Shaping a minibinder against a bacterial methyltransferase domain protein

The binder covers the strand at the C-terminal end of its target, a bacterial methyltransferase type 11 domain-containing protein, along with neighbouring helix and loop residues. This surface mixes exposed backbone, hydrophobic side chains and charged groups.

Target sequence: MKLNVGCGRNILEGWINLDSQALPGVNIIADLNTCASTPLPLEDDSVDEFLLSHVMEHIPNVLPMMQELYRVARPGARMVVRVPHGASDDAFEDPTHVRQMFHGSFGYFSQPYYWRADYGYRGDWITDRIELTVADRLRALPQDQIWQQIQSQRNSVVEMVAHMRAAKPARMPLRELQNAPQIVLV

Starting binder: QSKYKILMFVDSVENLKDSDDDDDKLVKIKIRDKDDKTHTYALTAKEAKQMFKDKGIDPDIIDRRLEEQQ

Computed backbone of the complex, before any changes:
Amino acid sequence: MKLNVGCGRNILEGWINLDSQALPGVNIIADLNTCASTPLPLEDDSVDEFLLSHVMEHIPNVLPMMQELYRVARPGARMVVRVPHGASDDAFEDPTHVRQMFHGSFGYFSQPYYWRADYGYRGDWITDRIELTVADRLRALPQDQIWQQIQSQRNSVVEMVAHMRAAKPARMPLRELQNAPQIVLV
Amino acid sequence: QSKYKILMFVDSVENLKDSDDDDDKLVKIKIRDKDDKTHTYALTAKEAKQMFKDKGIDPDIIDRRLEEQQ
Repeated sequence: MKLNVGCGRNILEGWINLDSQALPGVNIIADLNTCASTPLPLEDDSVDEFLLSHVMEHIPNVLPMMQELYRVARPGARMVVRVPHGASDDAFEDPTHVRQMFHGSFGYFSQPYYWRADYGYRGDWITDRIELTVADRLRALPQDQIWQQIQSQRNSVVEMVAHMRAAKPARMPLRELQNAPQIVLV
Repeated sequence: QSKYKILMFVDSVENLKDSDDDDDKLVKIKIRDKDDKTHTYALTAKEAKQMFKDKGIDPDIIDRRLEEQQ
């Protein structure tokens, strides 16, 4: 099963399309903000692939959502998340955006990031790699200078695509189990 | 100090030769590796997409870059 989470009007043939609105082609009507109290109408360990395309920046209750997606995920299920980079104009311009995501943000969907404190999150998504679409003005620079711009200048990365997988059973919340995702500049 | 490892940079994708079938277009791809060394490939669009899949990179980047050149 492939789940297109928060699909809106972007319906994918061959996928289960999930949205809060009863739009044409939506197969599951569910509110991603109520996952803490209302489970998705899907069985444990039933989903092989997830797409969250321009969804996560709109979800106030992001950790409960990611935990619920983890419940329905098969062990090793893949997830693709597409969001604006938090230092871009696009991340801030849309008034319906409730958070800005950075390439480091995806680690907080994994258990090893909670080595100092327990905030109740029980999901465990490993980030294997992150694609960063760099601004055209940077493309001629050496990679180390591109990276310096990404670290210091707004509008250096337009968009991110994170590739994650469900670690089931969940790892222990130990700092030494943190992984360093691979970066692909595009 | 670096928490992240840059695996590669897809520097450019250029159309070398059009074809009636989009998958048969000949494209020139410049990839800079982790040491910032350029590798240049001349591949069909289909072969380039397969190379991206094998590297774990979104193959749709090929089509998006070619469209941006129009």

All structures and binding outcomes here come from computational prediction, and none was measured experimentally. The binder has 70 residues, so every higher residue number belongs to the target. Each trial makes swaps in the parent sequence, the best design so far, and is compared with it.

What does K3M+L7M+R32I do? It is predicted to impair binding severely. In the parent sequence, K3 hydrogen-bonds to target Y113, L7 rests on Q182 and V184, and R32 bonds to the backbone of R139 and L141. Methionine and isoleucine cannot replace those polar side-chain bonds, but the variant cannot be placed reliably, so the cause is uncertain.

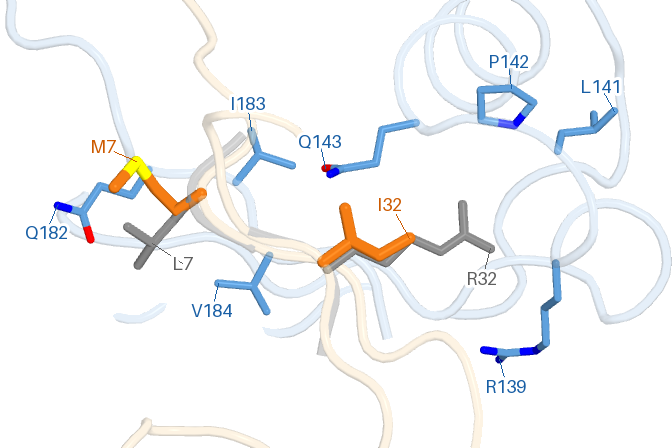
L7M and R32I near target R139, L141, Q182 and V184, with old side chains gray, new ones orange and target residues blue. Here and below, any dashes link polar atoms that lie close in one sampled model; the text follows the consensus of the predictions, so the two can differ.

How does M8A+D58S fare? It is predicted to improve binding and becomes the parent sequence. A8 keeps the backbone hydrogen bond to target L185. S58 gives up a backbone bond to E131 but also removes a negative charge beside that glutamate. Reduced repulsion may help, though neither swap is tested alone.

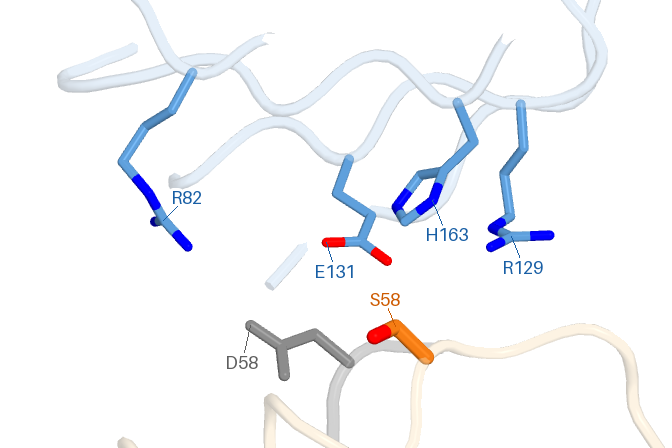
D58S beside target R129, E131 and H163.

What follows from S2L+F9H+D11Y? The set is predicted to be damaging. F9 nestles among target V134, R139, I146, L185 and V186, whereas the more polar histidine reaches only R139 and L185. Y11 adds packing against R139, apparently too little to compensate, and L2 makes no lasting contact.

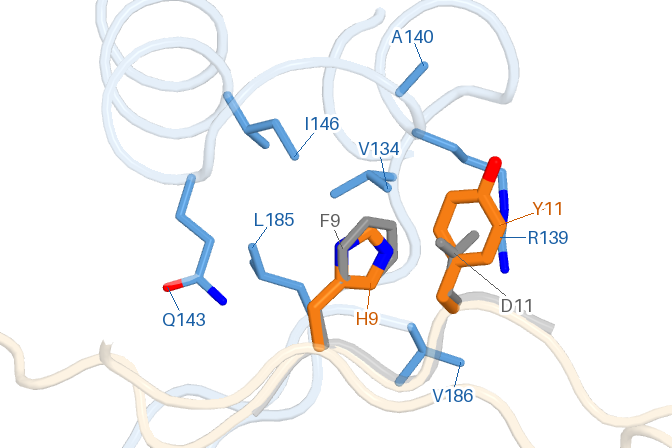
F9H and D11Y with target V134, R139, I146 and L185.

And S2F+D11E+A42E? These swaps are predicted to be advantageous and are carried forward. E11 retains the backbone bond to target R139, while neither F2 nor E42 engages the target consistently at this stage. The contacts do not explain the gain.

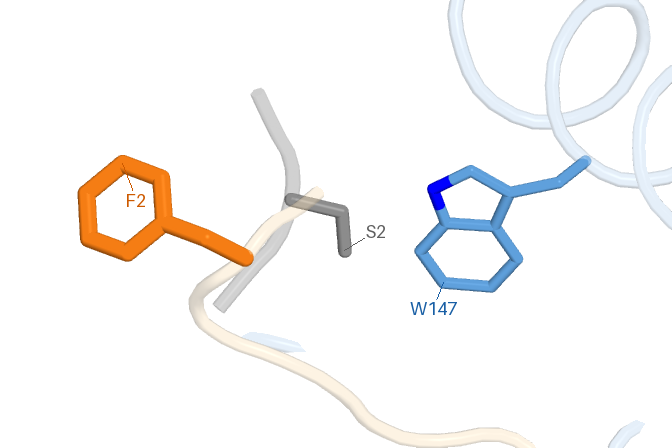
S2F with target W147.

What is the effect of F9V+R32F? The pair is predicted to be highly damaging. The small valine loses target V134, R139, I146 and V186, touching only Q143 and L185. F32 cannot donate arginine's hydrogen bonds to the target backbone, and binder V10 and E11 lose their bonds to R139. Either swap could be responsible.

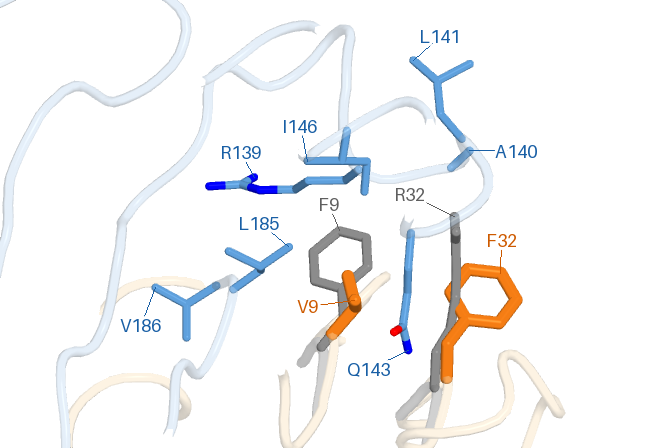
F9V and R32F among target R139, L141, Q143 and L185.

How does L7K+F9Y compare? It is predicted to be tolerated, with about equal binding, and the parent sequence stays. K7 keeps the backbone bond to target I183 but leaves V184. Y9 preserves most of the ring's packing and bonds to the backbone of R139, while binder V10 loses its bond to that residue. Gains and losses may cancel.

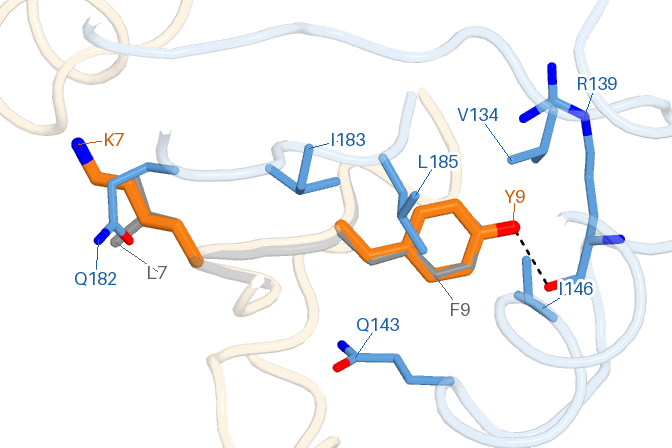
L7K and F9Y near target R139, I146, Q182 and L185.

What comes of F9Q+E11D+I57Q? This is predicted to impair binding greatly, and no dependable bound structure emerges. Glutamines replace both the F9 ring and I57, which lay against target V184, so lost hydrophobic contact is a plausible cause. E11D may also contribute.

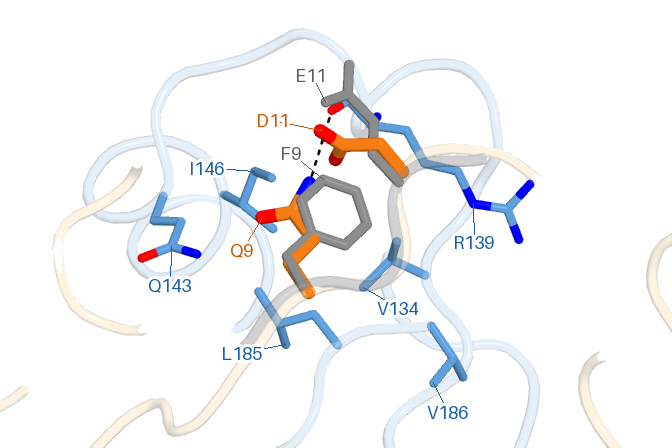
F9Q and E11D with target V134, R139, I146 and L185.

What about L7I+D36T? The pair is predicted to impair binding. I7 reproduces leucine's contacts, but T36 loses aspartate's hydrogen bonds to target Q143 and its contact with P142. Backbone bonds from binder E11 and D33 disappear too. This points toward position 36, without isolating it.

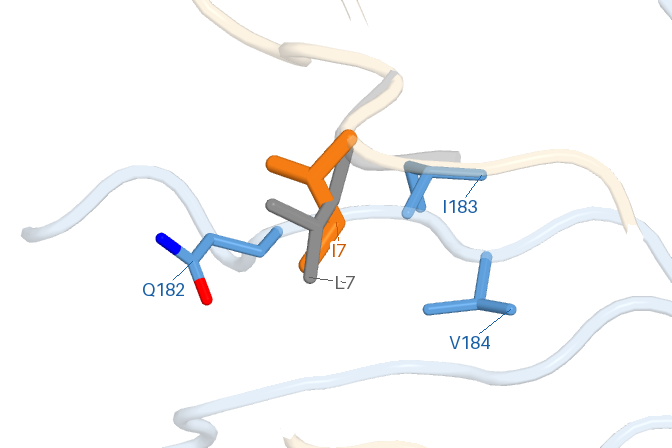
L7I against target Q182, I183 and V184.

Where does L7R+F9Y+E11D lead? It is predicted to be strongly damaging. R7 loses target V184, Y9 bonds to the R139 backbone but leaves V134 and V186, and D11 keeps its backbone bond. Since F9Y was tolerated alongside L7K, the arginine, the shorter acid or their combination with tyrosine probably accounts for the drop.

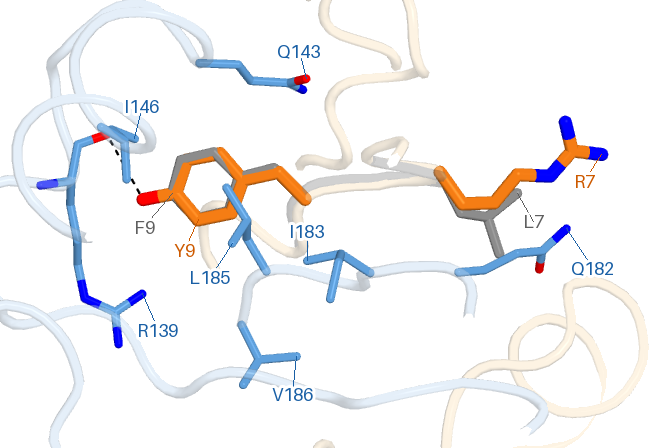
L7R and F9Y near target R139, I146, Q182 and L185.

What happens with Q1G+D60S+R65K? The trio is predicted to improve binding and joins the parent sequence. G1 has no stable contact. S60 gives up a salt bridge to target R82 but removes another negative charge near E131. K65 remains close to the positive R139 and now leans on V186. The charge relief and new packing may outweigh the lost bridge.

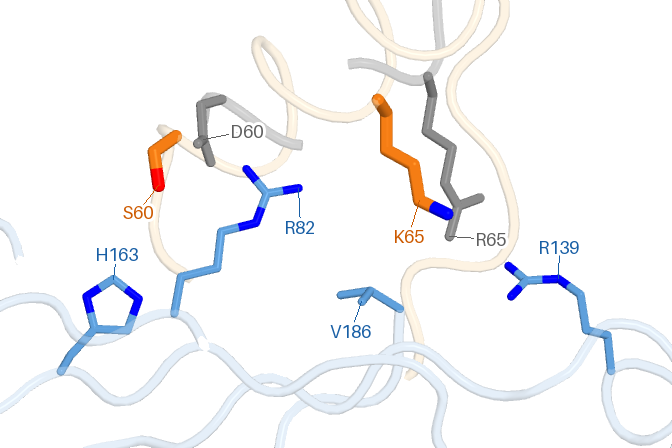
D60S and R65K with target R82, R139 and V186.

How does S58K+I61Y perform? It is predicted to impair binding sharply. K58 gains a backbone bond to target E131 but brings positive charge near R82. The bulkier Y61 keeps V186 yet loses isoleucine's contact with E131, and binder F9 slips off V186. Repulsion and crowding are both possible reasons.

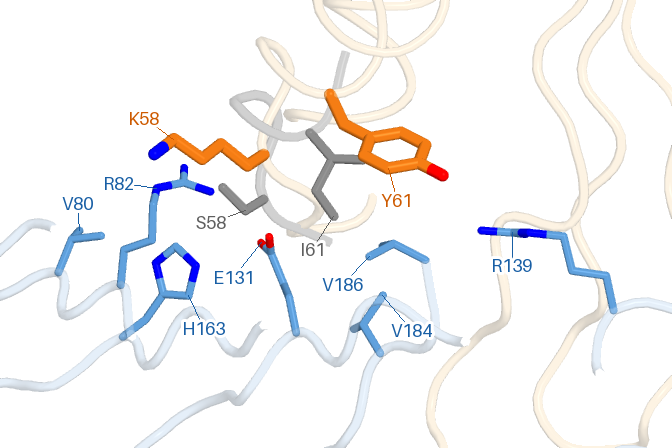
S58K and I61Y among target R82, E131 and V186.

What does K5N+L7K+E11D bring? The combination is predicted to be damaging. N5 and K7 maintain backbone pairing with target I183, but K7 loses V184 and D11 only grazes R139. New hydrogen bonds from binder Y4 and S58 seem not to make up the difference.

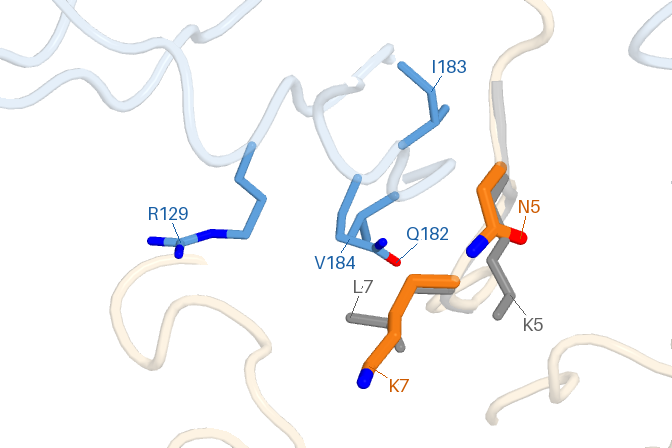
K5N and L7K along target Q182, I183 and V184.

And A8M+D33T+D36Q? These swaps are predicted to be very damaging. Restoring M8 adds contact with target V184, but T33 and Q36 both lose their hydrogen bonds to Q143, and Q36 also leaves P142. Loosening this polar attachment is a likely cause, although the methionine may share the blame.

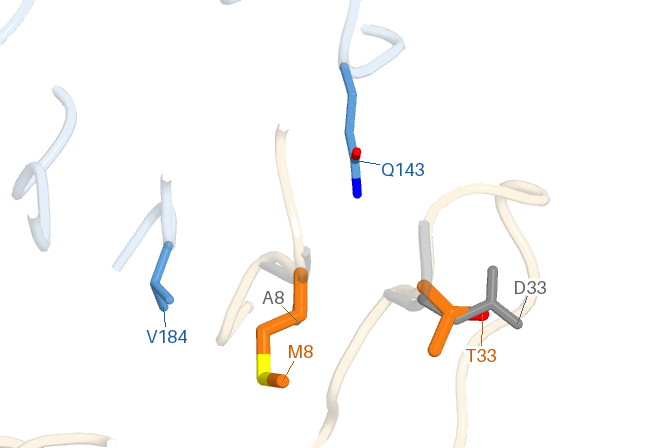
A8M and D33T with target Q143 and V184.

What results from F9V+D36P+S60Q? It is predicted to impair binding substantially. V9 retains only target I146 and L185, P36 comes away from P142 and Q143, and Q60, like serine, makes no persistent contact. Binder E11 and D33 lose backbone bonds as well, so the hydrophobic and polar attachments appear to suffer together.

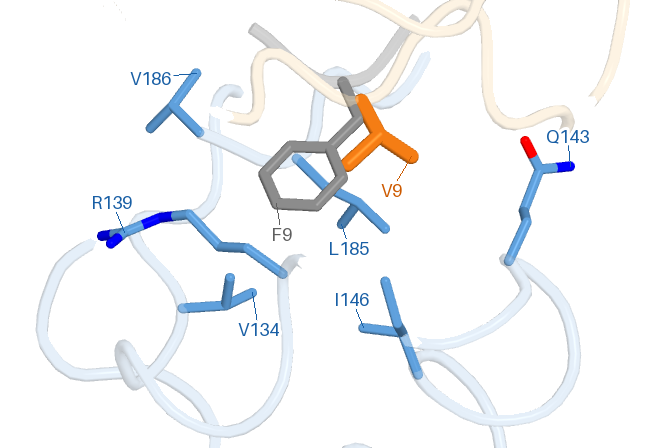
F9V among target V134, R139, I146, L185 and V186.

How does F9E+V10Y turn out? The pair is predicted to be severely damaging, leaving the binder's placement unresolved. Glutamate would put a charge in the largely hydrophobic site that F9 fills, and a large tyrosine might disturb the backbone pairing of position 10 with target L185.

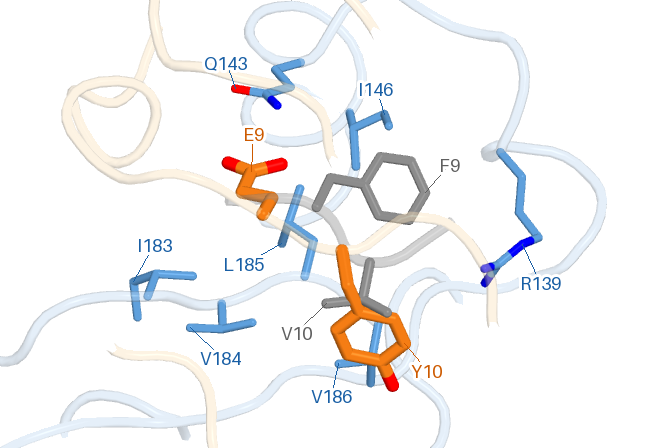
F9E and V10Y laid onto the earlier design's pose, near target R139, I146, L185 and V186.

What does K3V+E11Q+D33L do? It is predicted to impair binding. V3 loses only a glancing touch on target A180, while Q11 and L33 keep their backbone bonds to R139 and Q143, respectively. The contacts offer no clear explanation.

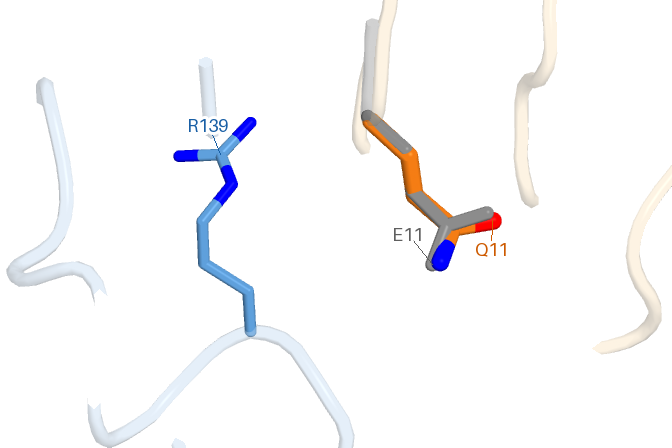
E11Q beside target R139.

The best design overall carries Q1G+S2F+M8A+D11E+A42E+D58S+D60S+R65K. It is predicted to bind far better than the start, with a confidently modelled interface.

Final binder: GFKYKILAFVESVENLKDSDDDDDKLVKIKIRDKDDKTHTYELTAKEAKQMFKDKGISPSIIDRKLEEQQ

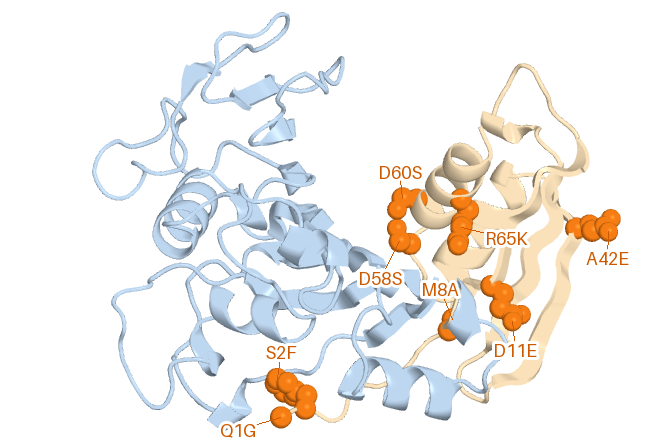
The final complex, with the target pale blue, the binder pale orange and side chains that differ from the start as orange spheres.

The predictions favor a binder that pairs its backbone with the target's last strand, through positions 5 and 7 at I183 and positions 8 and 10 at L185. Alanine suffices at 8. Around this pairing they favor hydrophobic side chains: Y4 and I6 against target W147 and I183, L7 against V184, I61 against V186, and especially phenylalanine at 9 among V134, I146 and L185, with tyrosine tolerated in one setting. In the final model, F2 also lies against Y113 and Q178 to A180.

At the polar edges, the predictions favor R32 for bonding to the backbone of target R139 and L141, aspartates at 33 and 36 beside Q143, and glutamate at 11 beside R139. Small neutral residues suit 58 and 60, near the oppositely charged R82 and E131, and binder R64 forms a salt bridge with E131. Because swaps came in groups, the cautions are inferences: avoid small or strongly polar residues at 9, losing the hydrogen bonds of 32 and 36, either charge at 58, and extra bulk at 61.